# Mutating a minibinder against an acyl-CoA thioester hydrolase

The target is an acyl-CoA thioester hydrolase from Pseudonocardiaceae.

Target sequence: MGVSTRIEVRGYELDSLGHVNHAVYHQYGEVARMKAFAVAGCDWDELMRRRIGPVLLSTTVNFRAELRGGDVVDVSCAAKFGTGKTFTLEQQIVKVDGTVSAEMYGVFGVMDLDARKLFADPRATLESAGLDMGVLLDG

Starting binder sequence: SSYYGENTVEAYVNREYVDDIEDILDVIRGIGSLFPDDLELFMASFAAVVRANADELSDDDFDAILRVGREARPEDADEFERQYDALVEAVRNQ

A model of the two together, with the target as the first chain:
């Protein structure tokens, strides 16, 4: 099911055509990911104390519909874990009327901040830091 | 033209965090799990990772990448390979 974050588009986020700048979509994605991890119990200060850093390795955004000032969106965030050093986050930015504005796909790793290398088991690492996978898993 | 109806693909495979071919292969497997039914998006995302690391890939690395990419797309492995061969040729001629 994942976690959703509500965001209201602000006027200064618009380009000269009155549409949300494409770089701002990435910022909405990041805000939603940080909120989803926080809701799932993964305090940023605790991650830093444990020397654990989630890192974005690749991102893809499908732009479906424009956003304008005053639009309100919900940004979803759901995780999937495989068997390697990476996991994925899938996100949708959806207007309150149900219009899908963007689909965002990220490949992430979890960095060992001391070794500066990806942890071999990102799921186990994040769970050790308190992350409740039941909140984040796409189910 | 508007960017709506299009996609953007960015690869941040940072050498500080990814220092051998197995790490790159793991990123590619992650991309494969994201786009099981969309070869176009898979190829766009996949190509971004390959281009970002091209200067450091050996011929053996390109072969390993081909194998992982085919395994990620068994249903369209031949079409993947054709597009991959074109990508590799483009990268080597730059």
């Amino acid at each position: 099911m994942g976690v959703s974050t509500r965001i209201e588009v602000r006027g200064y986020e618009l380009d000269s055509l009155g549409h949300v700048n494409h770089a701002v979509y990435h910022q909405y994605g990041e805000v939603a990911r940080m909120k989803a991890f926080a809701v799932a119990g993964c305090d940023w200060d605790e991650l830093m104390r444990r020397r654990i850093g989630p890192v974005l390795l690749s991102t893809t955004v499908n732009f479906r519909a424009e956003l304008r000032g005053g639009d309100v969106v919900d940004v979803s965030c759901a995780a999937k874990f495989g068997t390697g050093k990476t996991f994925t986050l899938e996100q949708q930015i959806v207007k309150v009327d149900g219009t899908v504005s963007a689909e965002m796909y990220g490949v992430f790793g979890v960095m060992d901040l001391d070794a500066r290398k990806l942890f071999a088991d990102p799921r186990a690492t994040l769970e050790s830091a308190g992350l409740d996978m039941g909140v984040l898993l796409d189910g | 033209s508007s960017y709506y109806g299009e996609n953007t693909v960015e690869a941040y495979v940072n050498r500080e965090y990814v220092d051998d071919i197995e790490d790159i292969l793991d990123v590619i497997r992650g991309i494969g799990s994201l786009f099981p039914d969309d070869l176009e998006l898979f190829m766009a995302s996949f190509a971004a990772v390959v281009r970002a690391n091209a200067d450091e890939l050996s011929d053996d690395d390109f072969d390993a990448i081909l194998r992982v990419g085919r395994e990620a797309r068994p249903e369209d492995a031949d079409e993947f390979e054709r597009q991959y061969d074109a990508l590799v040729e483009a990268v080597r001629n730059q």

All structures and binding outcomes here are computer predictions, not measurements.

1. The mutant combines N7Y and F35H, both in loops of the binder. The starting design, which serves as the template, has no reliable placement on the target, so neither Asn7 nor Phe35 has known partners. The mutant ranks worse. It too lacks a reliable placement, so contacts cannot tell us whether the added ring at position 7 or the more polar ring at 35 is responsible.

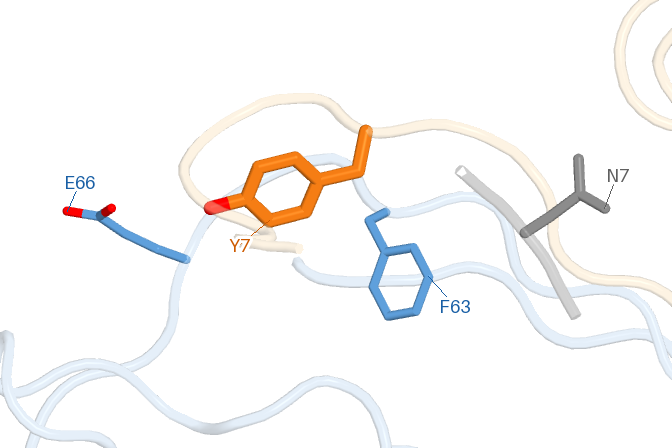
N7Y near the target's Phe63 and Glu66, with the old side chain in gray, the new one in orange and target residues in blue. Each close-up shows one of several predicted models, with close polar atoms joined by dashes; the text counts only contacts that most of the models share.

2. E10M removes a negative charge from the binder's first strand, and G30Y puts a large ring into its first helix. Neither Glu10 nor Gly30 has an assignable contact. Predicted affinity falls, and the binding mode stays uncertain. Both mutations add hydrophobic surface, which generally helps only if it finds something complementary to rest against.

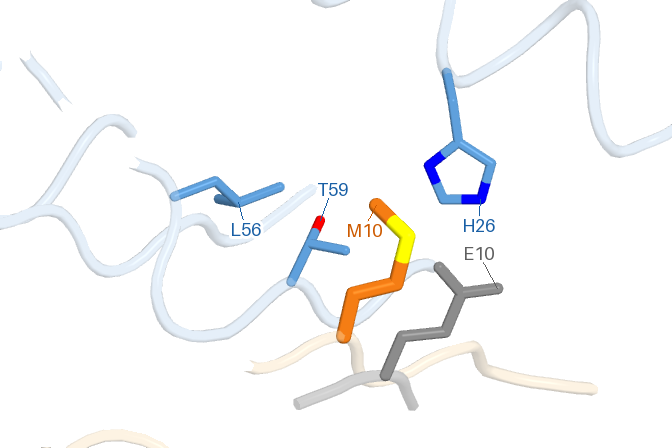
E10M with the target's His26, Leu56 and Thr59.

3. E10D shortens the binder's Glu10 while keeping its charge, and Y17Q trades the ring of its loop residue Tyr17 for an amide. The partners of both original residues are unknown. This pair comes out behind in the prediction. The model still cannot place the binder, so shorter reach and the loss of an aromatic surface are only possible explanations.

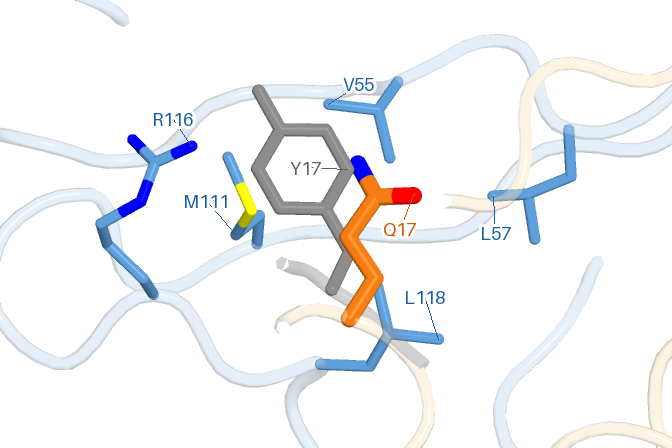
Y17Q with the target's Val55, Leu57, Met111 and Arg116.

4. Y17F removes just the hydroxyl of the binder's Tyr17, while L34R puts a positive charge in place of Leu34 in the first helix. No contacts can be assigned to either in the template. The result is a predicted loss, again without a dependable complex. Arginine is much the larger chemical change, but the pair does not show which mutation matters.

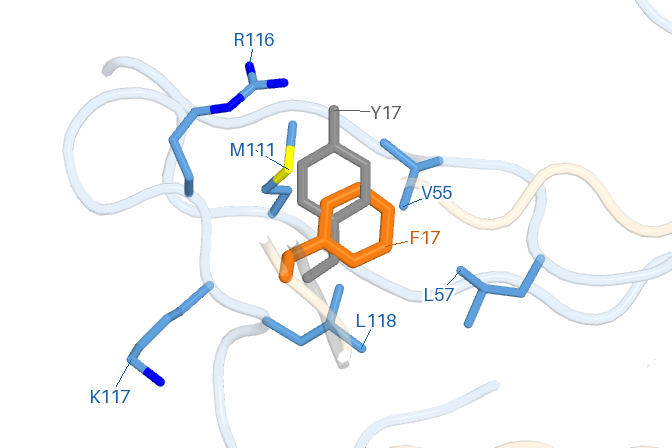
Y17F with the target's Val55, Leu57, Met111 and Arg116.

5. V18K and L34Q replace two hydrophobic binder residues with a charged and a polar one. Neither Val18, in a loop, nor Leu34 has an established partner. The mutant ranks worse than the template, and its position on the target remains unresolved. Giving up hydrophobic surface could cost either folding or binding, and there are no contacts to decide between them.

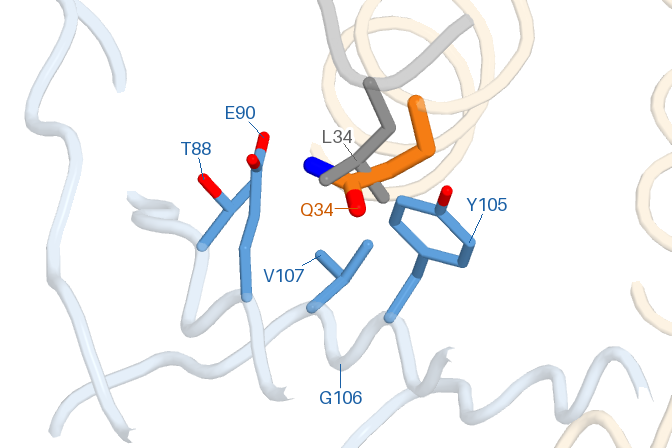
L34Q with the target's Thr88, Glu90, Tyr105 and Val107.

6. G30F adds a ring to the binder's first helix, and L41V puts a smaller, beta-branched residue into its second. What Gly30 and Leu41 touch is undetermined. The prediction puts the mutant behind, with no trustworthy docking. Valine is less comfortable in a helix than leucine, which may contribute, though both mutants with a ring at position 30 also lose ground.

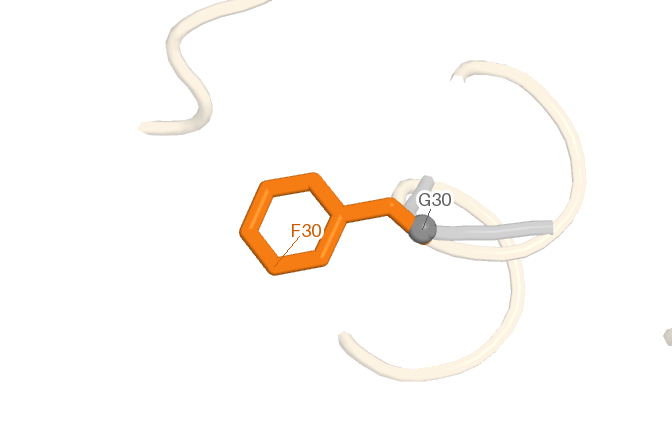
G30F, with no target residue close enough to be drawn.

7. T8G removes the side chain of the binder's Thr8, a loop residue just before the first strand, with no known partner. The outcome is a large predicted gain, and this mutant becomes the template. The complex is now well defined, and the backbone of the binder's Gly8 forms a hydrogen bond with the backbone of the target's Phe63. Glycine can adopt backbone angles that are difficult for threonine, so it probably lets the chain bend into a position where the binder's strand can pair with a strand of the target. Because this is a single mutation, the credit belongs to position 8: removing a side chain can help when the useful contact is made by the backbone.

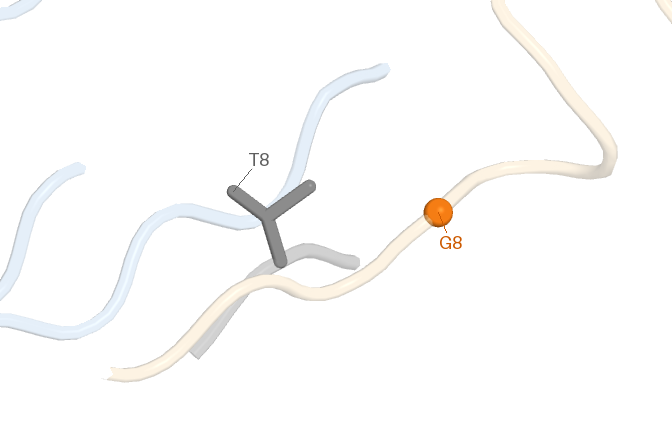
T8G, with no target residue close enough to be drawn.

8. I31L and L34F both alter the binder's first helix. In the template, Ile31 grazes the target's Ser58 and Val107, while Leu34 rests against the target's Thr88, Glu90 and Tyr105. Predicted affinity falls sharply. The new Leu31 sits against the target's Val107. Phe34 keeps the target's Thr88 and reaches its Lys80, but loses its Glu90 and Tyr105. Elsewhere, the binder's Leu41 picks up that Tyr105. Both mutations preserve hydrophobic character, so the likely problem is shape: the rigid ring may not fit where leucine does, although I31L could share the blame.

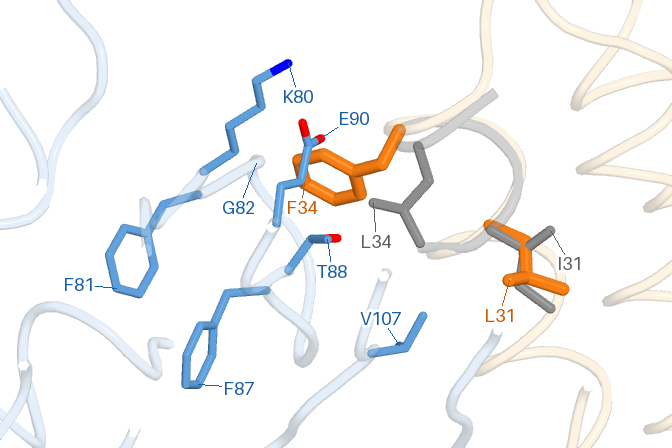
L34F and I31L with the target's Lys80, Thr88, Glu90 and Val107.

9. E40R reverses a charge in the binder's second helix, and S45A removes a hydroxyl from the same helix. Glu40 has no lasting contact with the target, whereas Ser45 hydrogen-bonds to the target's Thr60. The mutant comes out ahead in the prediction and becomes the template, carrying T8G, E40R and S45A. Arg40 only brushes the target's Asn62, and Ala45 just reaches the target's Thr60. The binder's Leu41 gains contact with the target's Tyr105. Meanwhile the binder's Tyr4 leaves the target's Phe63, and its Tyr12 loses a backbone hydrogen bond to the target's Ser58. These contacts do not clearly explain the gain. Alanine favors helices and may help this one settle against the target, but its effect cannot be separated from that of the charge reversal.

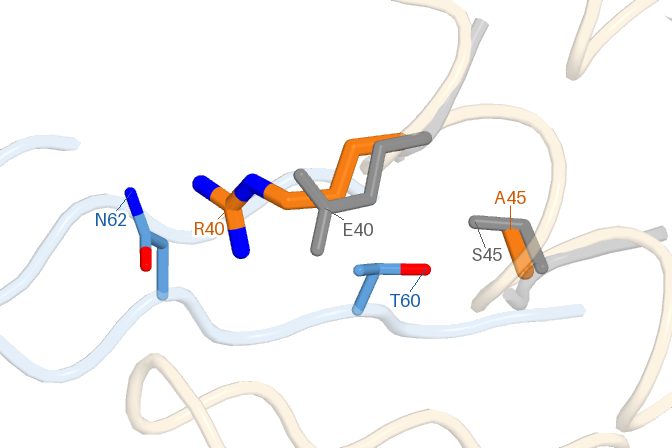
S45A and E40R with the target's Thr60 and Asn62.

10. S2P places a proline near the binder's N-terminus, where Ser2 has no persistent contact with the target. The predicted ranking is essentially unchanged, and the template stays. Pro2 also finds no regular partner. Stiffening a tail that contributes little to the interface probably has little to offer.

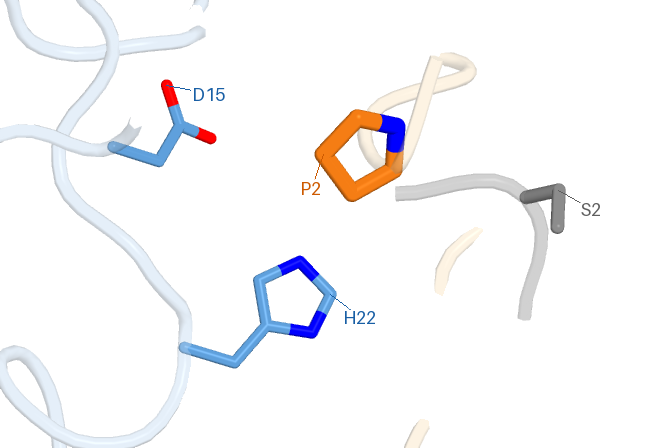
S2P with the target's Asp15 and His22.

11. Y17F is paired with V27W, which greatly enlarges a residue in the binder's first helix. Tyr17 lies against the target's Val55 and Met111, and Val27 against the target's Leu57. The pair gives a predicted loss. Phe17 keeps both partners and adds the target's Leu57. Trp27 touches the target's Leu57, Ser58 and Val107, and hydrogen-bonds to that serine. The binder's Asp19 and Asp23 gain salt bridges to the target's Lys117 and Lys85 respectively, and its Asp26 gains a backbone hydrogen bond to the target's Thr86. However, the binder's Ala11 loses the target's Thr60, and its Val18 loses the target's Leu57. Tryptophan may shift the binder out of its original fit, though Y17F is not cleared. New contacts need not make up for the ones they displace.

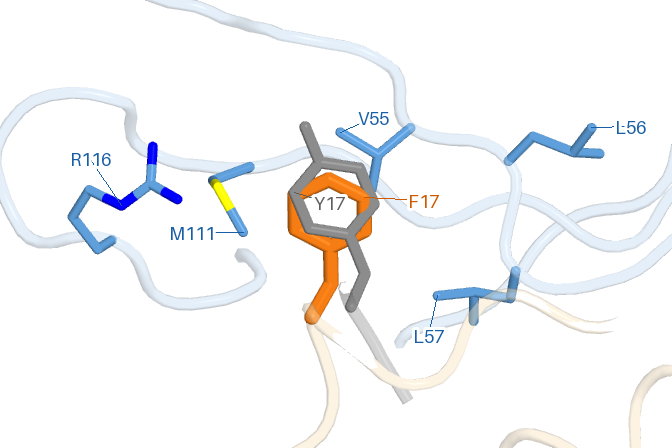
Y17F with the target's Val55, Leu57, Met111 and Arg116.

12. V27Y alone changes the binder's Val27, which nestles against the target's Leu57. The mutant ranks far worse, and the model can no longer settle on a placement for it. With no second mutation involved, position 27 is responsible. Together with the tryptophan mutant, this suggests that a compact side chain suits the site better than an aromatic one. Size cannot be the whole explanation, since the mutant with the larger tryptophan keeps a defined complex and loses less.

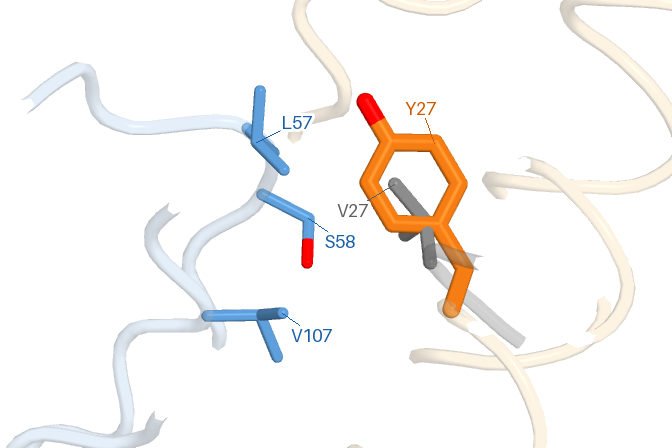
V27Y with the target's Leu57, Ser58 and Val107.

13. S58T adds a methyl group to the binder's own Ser58, a loop residue with no sustained target contact. Predicted affinity holds about level, and the mutation is not kept. The binder's Thr58 does not engage the target either, as one might expect of a conservative change away from the interface.

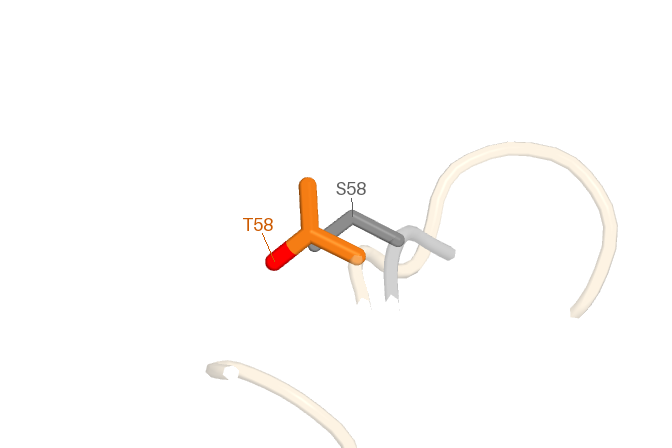
S58T, with no target residue close enough to be drawn.

14. I31R and L34F change the binder's Ile31, which lightly touches the target's Ser58 and Val107, and its Leu34, which contacts the target's Thr88, Glu90 and Tyr105. There is a large predicted loss, and the complex becomes too uncertain for contacts to be read. A long, charged arginine may be hard to accommodate beside the target's Val107. L34F also appears in both mutants that alter this pair of positions, and both fall far behind, which makes it a suspect, although it is never tested alone.

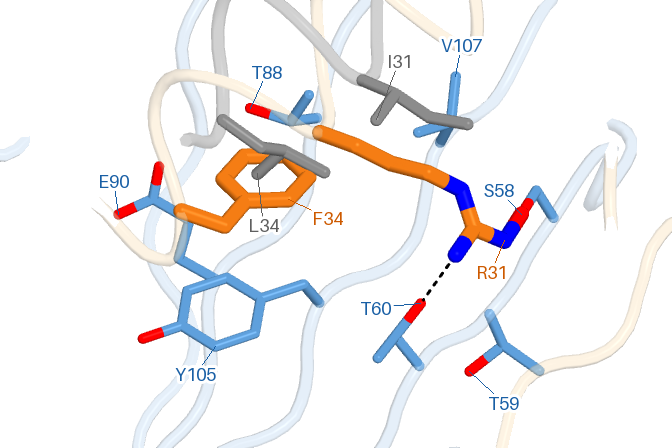
L34F and I31R with the target's Ser58, Thr88, Glu90, Tyr105 and Val107.

15. S2P is combined with Y3N, which replaces a ring in the binder's tail with a small amide. Neither Ser2 nor Tyr3 holds a regular contact with the target. The prediction shows no appreciable change, so the template remains. Pro2 now leans on the target's His22 and Phe63, and Asn3 skims that phenylalanine. The binder's Ser1 hydrogen-bonds to the target's Asp15, and its Tyr4 meets the target's Phe63 and Arg64. These contacts may be too loose to matter, or the cost of ordering a flexible tail may cancel their benefit.

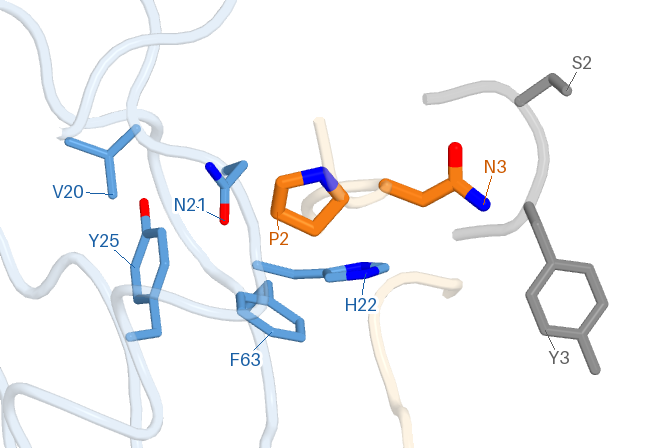
S2P and Y3N with the target's Asn21, His22, Tyr25 and Phe63.

16. S2P is joined by N53F, which puts a hydrophobic ring into the binder's second helix. Both Ser2 and Asn53 lack stable partners on the target. The mutant ranks about the same and is not carried forward. Neither new residue engages the target, which probably explains the flat result. The binder's Ser33 gains a backbone hydrogen bond to the target's Lys80 and its Val18 loses the target's Leu57, with no evident net effect.

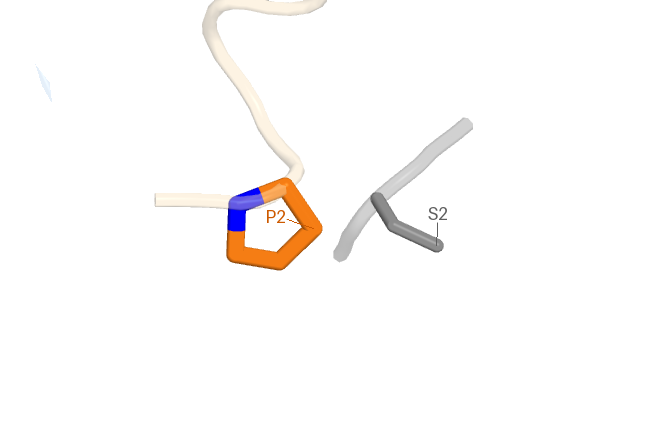
S2P, with no target residue close enough to be drawn.

The best design is the template from mutant 9, with T8G, E40R and S45A. It ranks far better than the start and has a confidently predicted interface.

Final binder sequence: SSYYGENGVEAYVNREYVDDIEDILDVIRGIGSLFPDDLRLFMAAFAAVVRANADELSDDDFDAILRVGREARPEDADEFERQYDALVEAVRNQ

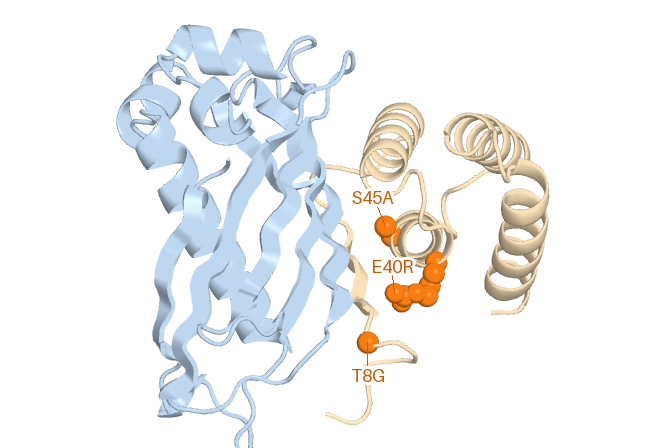
The whole final complex, with the target in pale blue, the binder in pale orange and the side chains that differ from the start as orange spheres.

The predictions favor a binder that pairs its backbone with the target's strand from Leu57 to Phe63. The binder's Gly8, Glu10, Tyr12 and Asn14 make backbone hydrogen bonds to the target's Phe63, Val61, Thr59 and Leu57 respectively, and glycine at position 8 is the clearest single improvement. Polar and aromatic side chains support the pairing: the binder's Glu10 hydrogen-bonds to the target's His22, its Tyr12 rests on the target's His26, and its Glu16 forms a salt bridge with the target's Arg116. These roles are read from the modelled complex and are not tested individually.

Beside that strand, the predictions favor hydrophobic side chains that fit closely. The binder's Tyr17 covers the target's Val55 and Met111, and its Val18 and Val27 meet the target's Leu57. Its Leu34, Phe35 and Leu41 gather around the target's Tyr105, while Arg40 and Ala45 are favored as a pair in the second helix. The changes to avoid are an aromatic ring at binder position 27 and, on the evidence of paired mutations, replacing Ile31 and Leu34. The mutations tried in the N-terminal tail and at binder positions 53 and 58 bring no predicted benefit.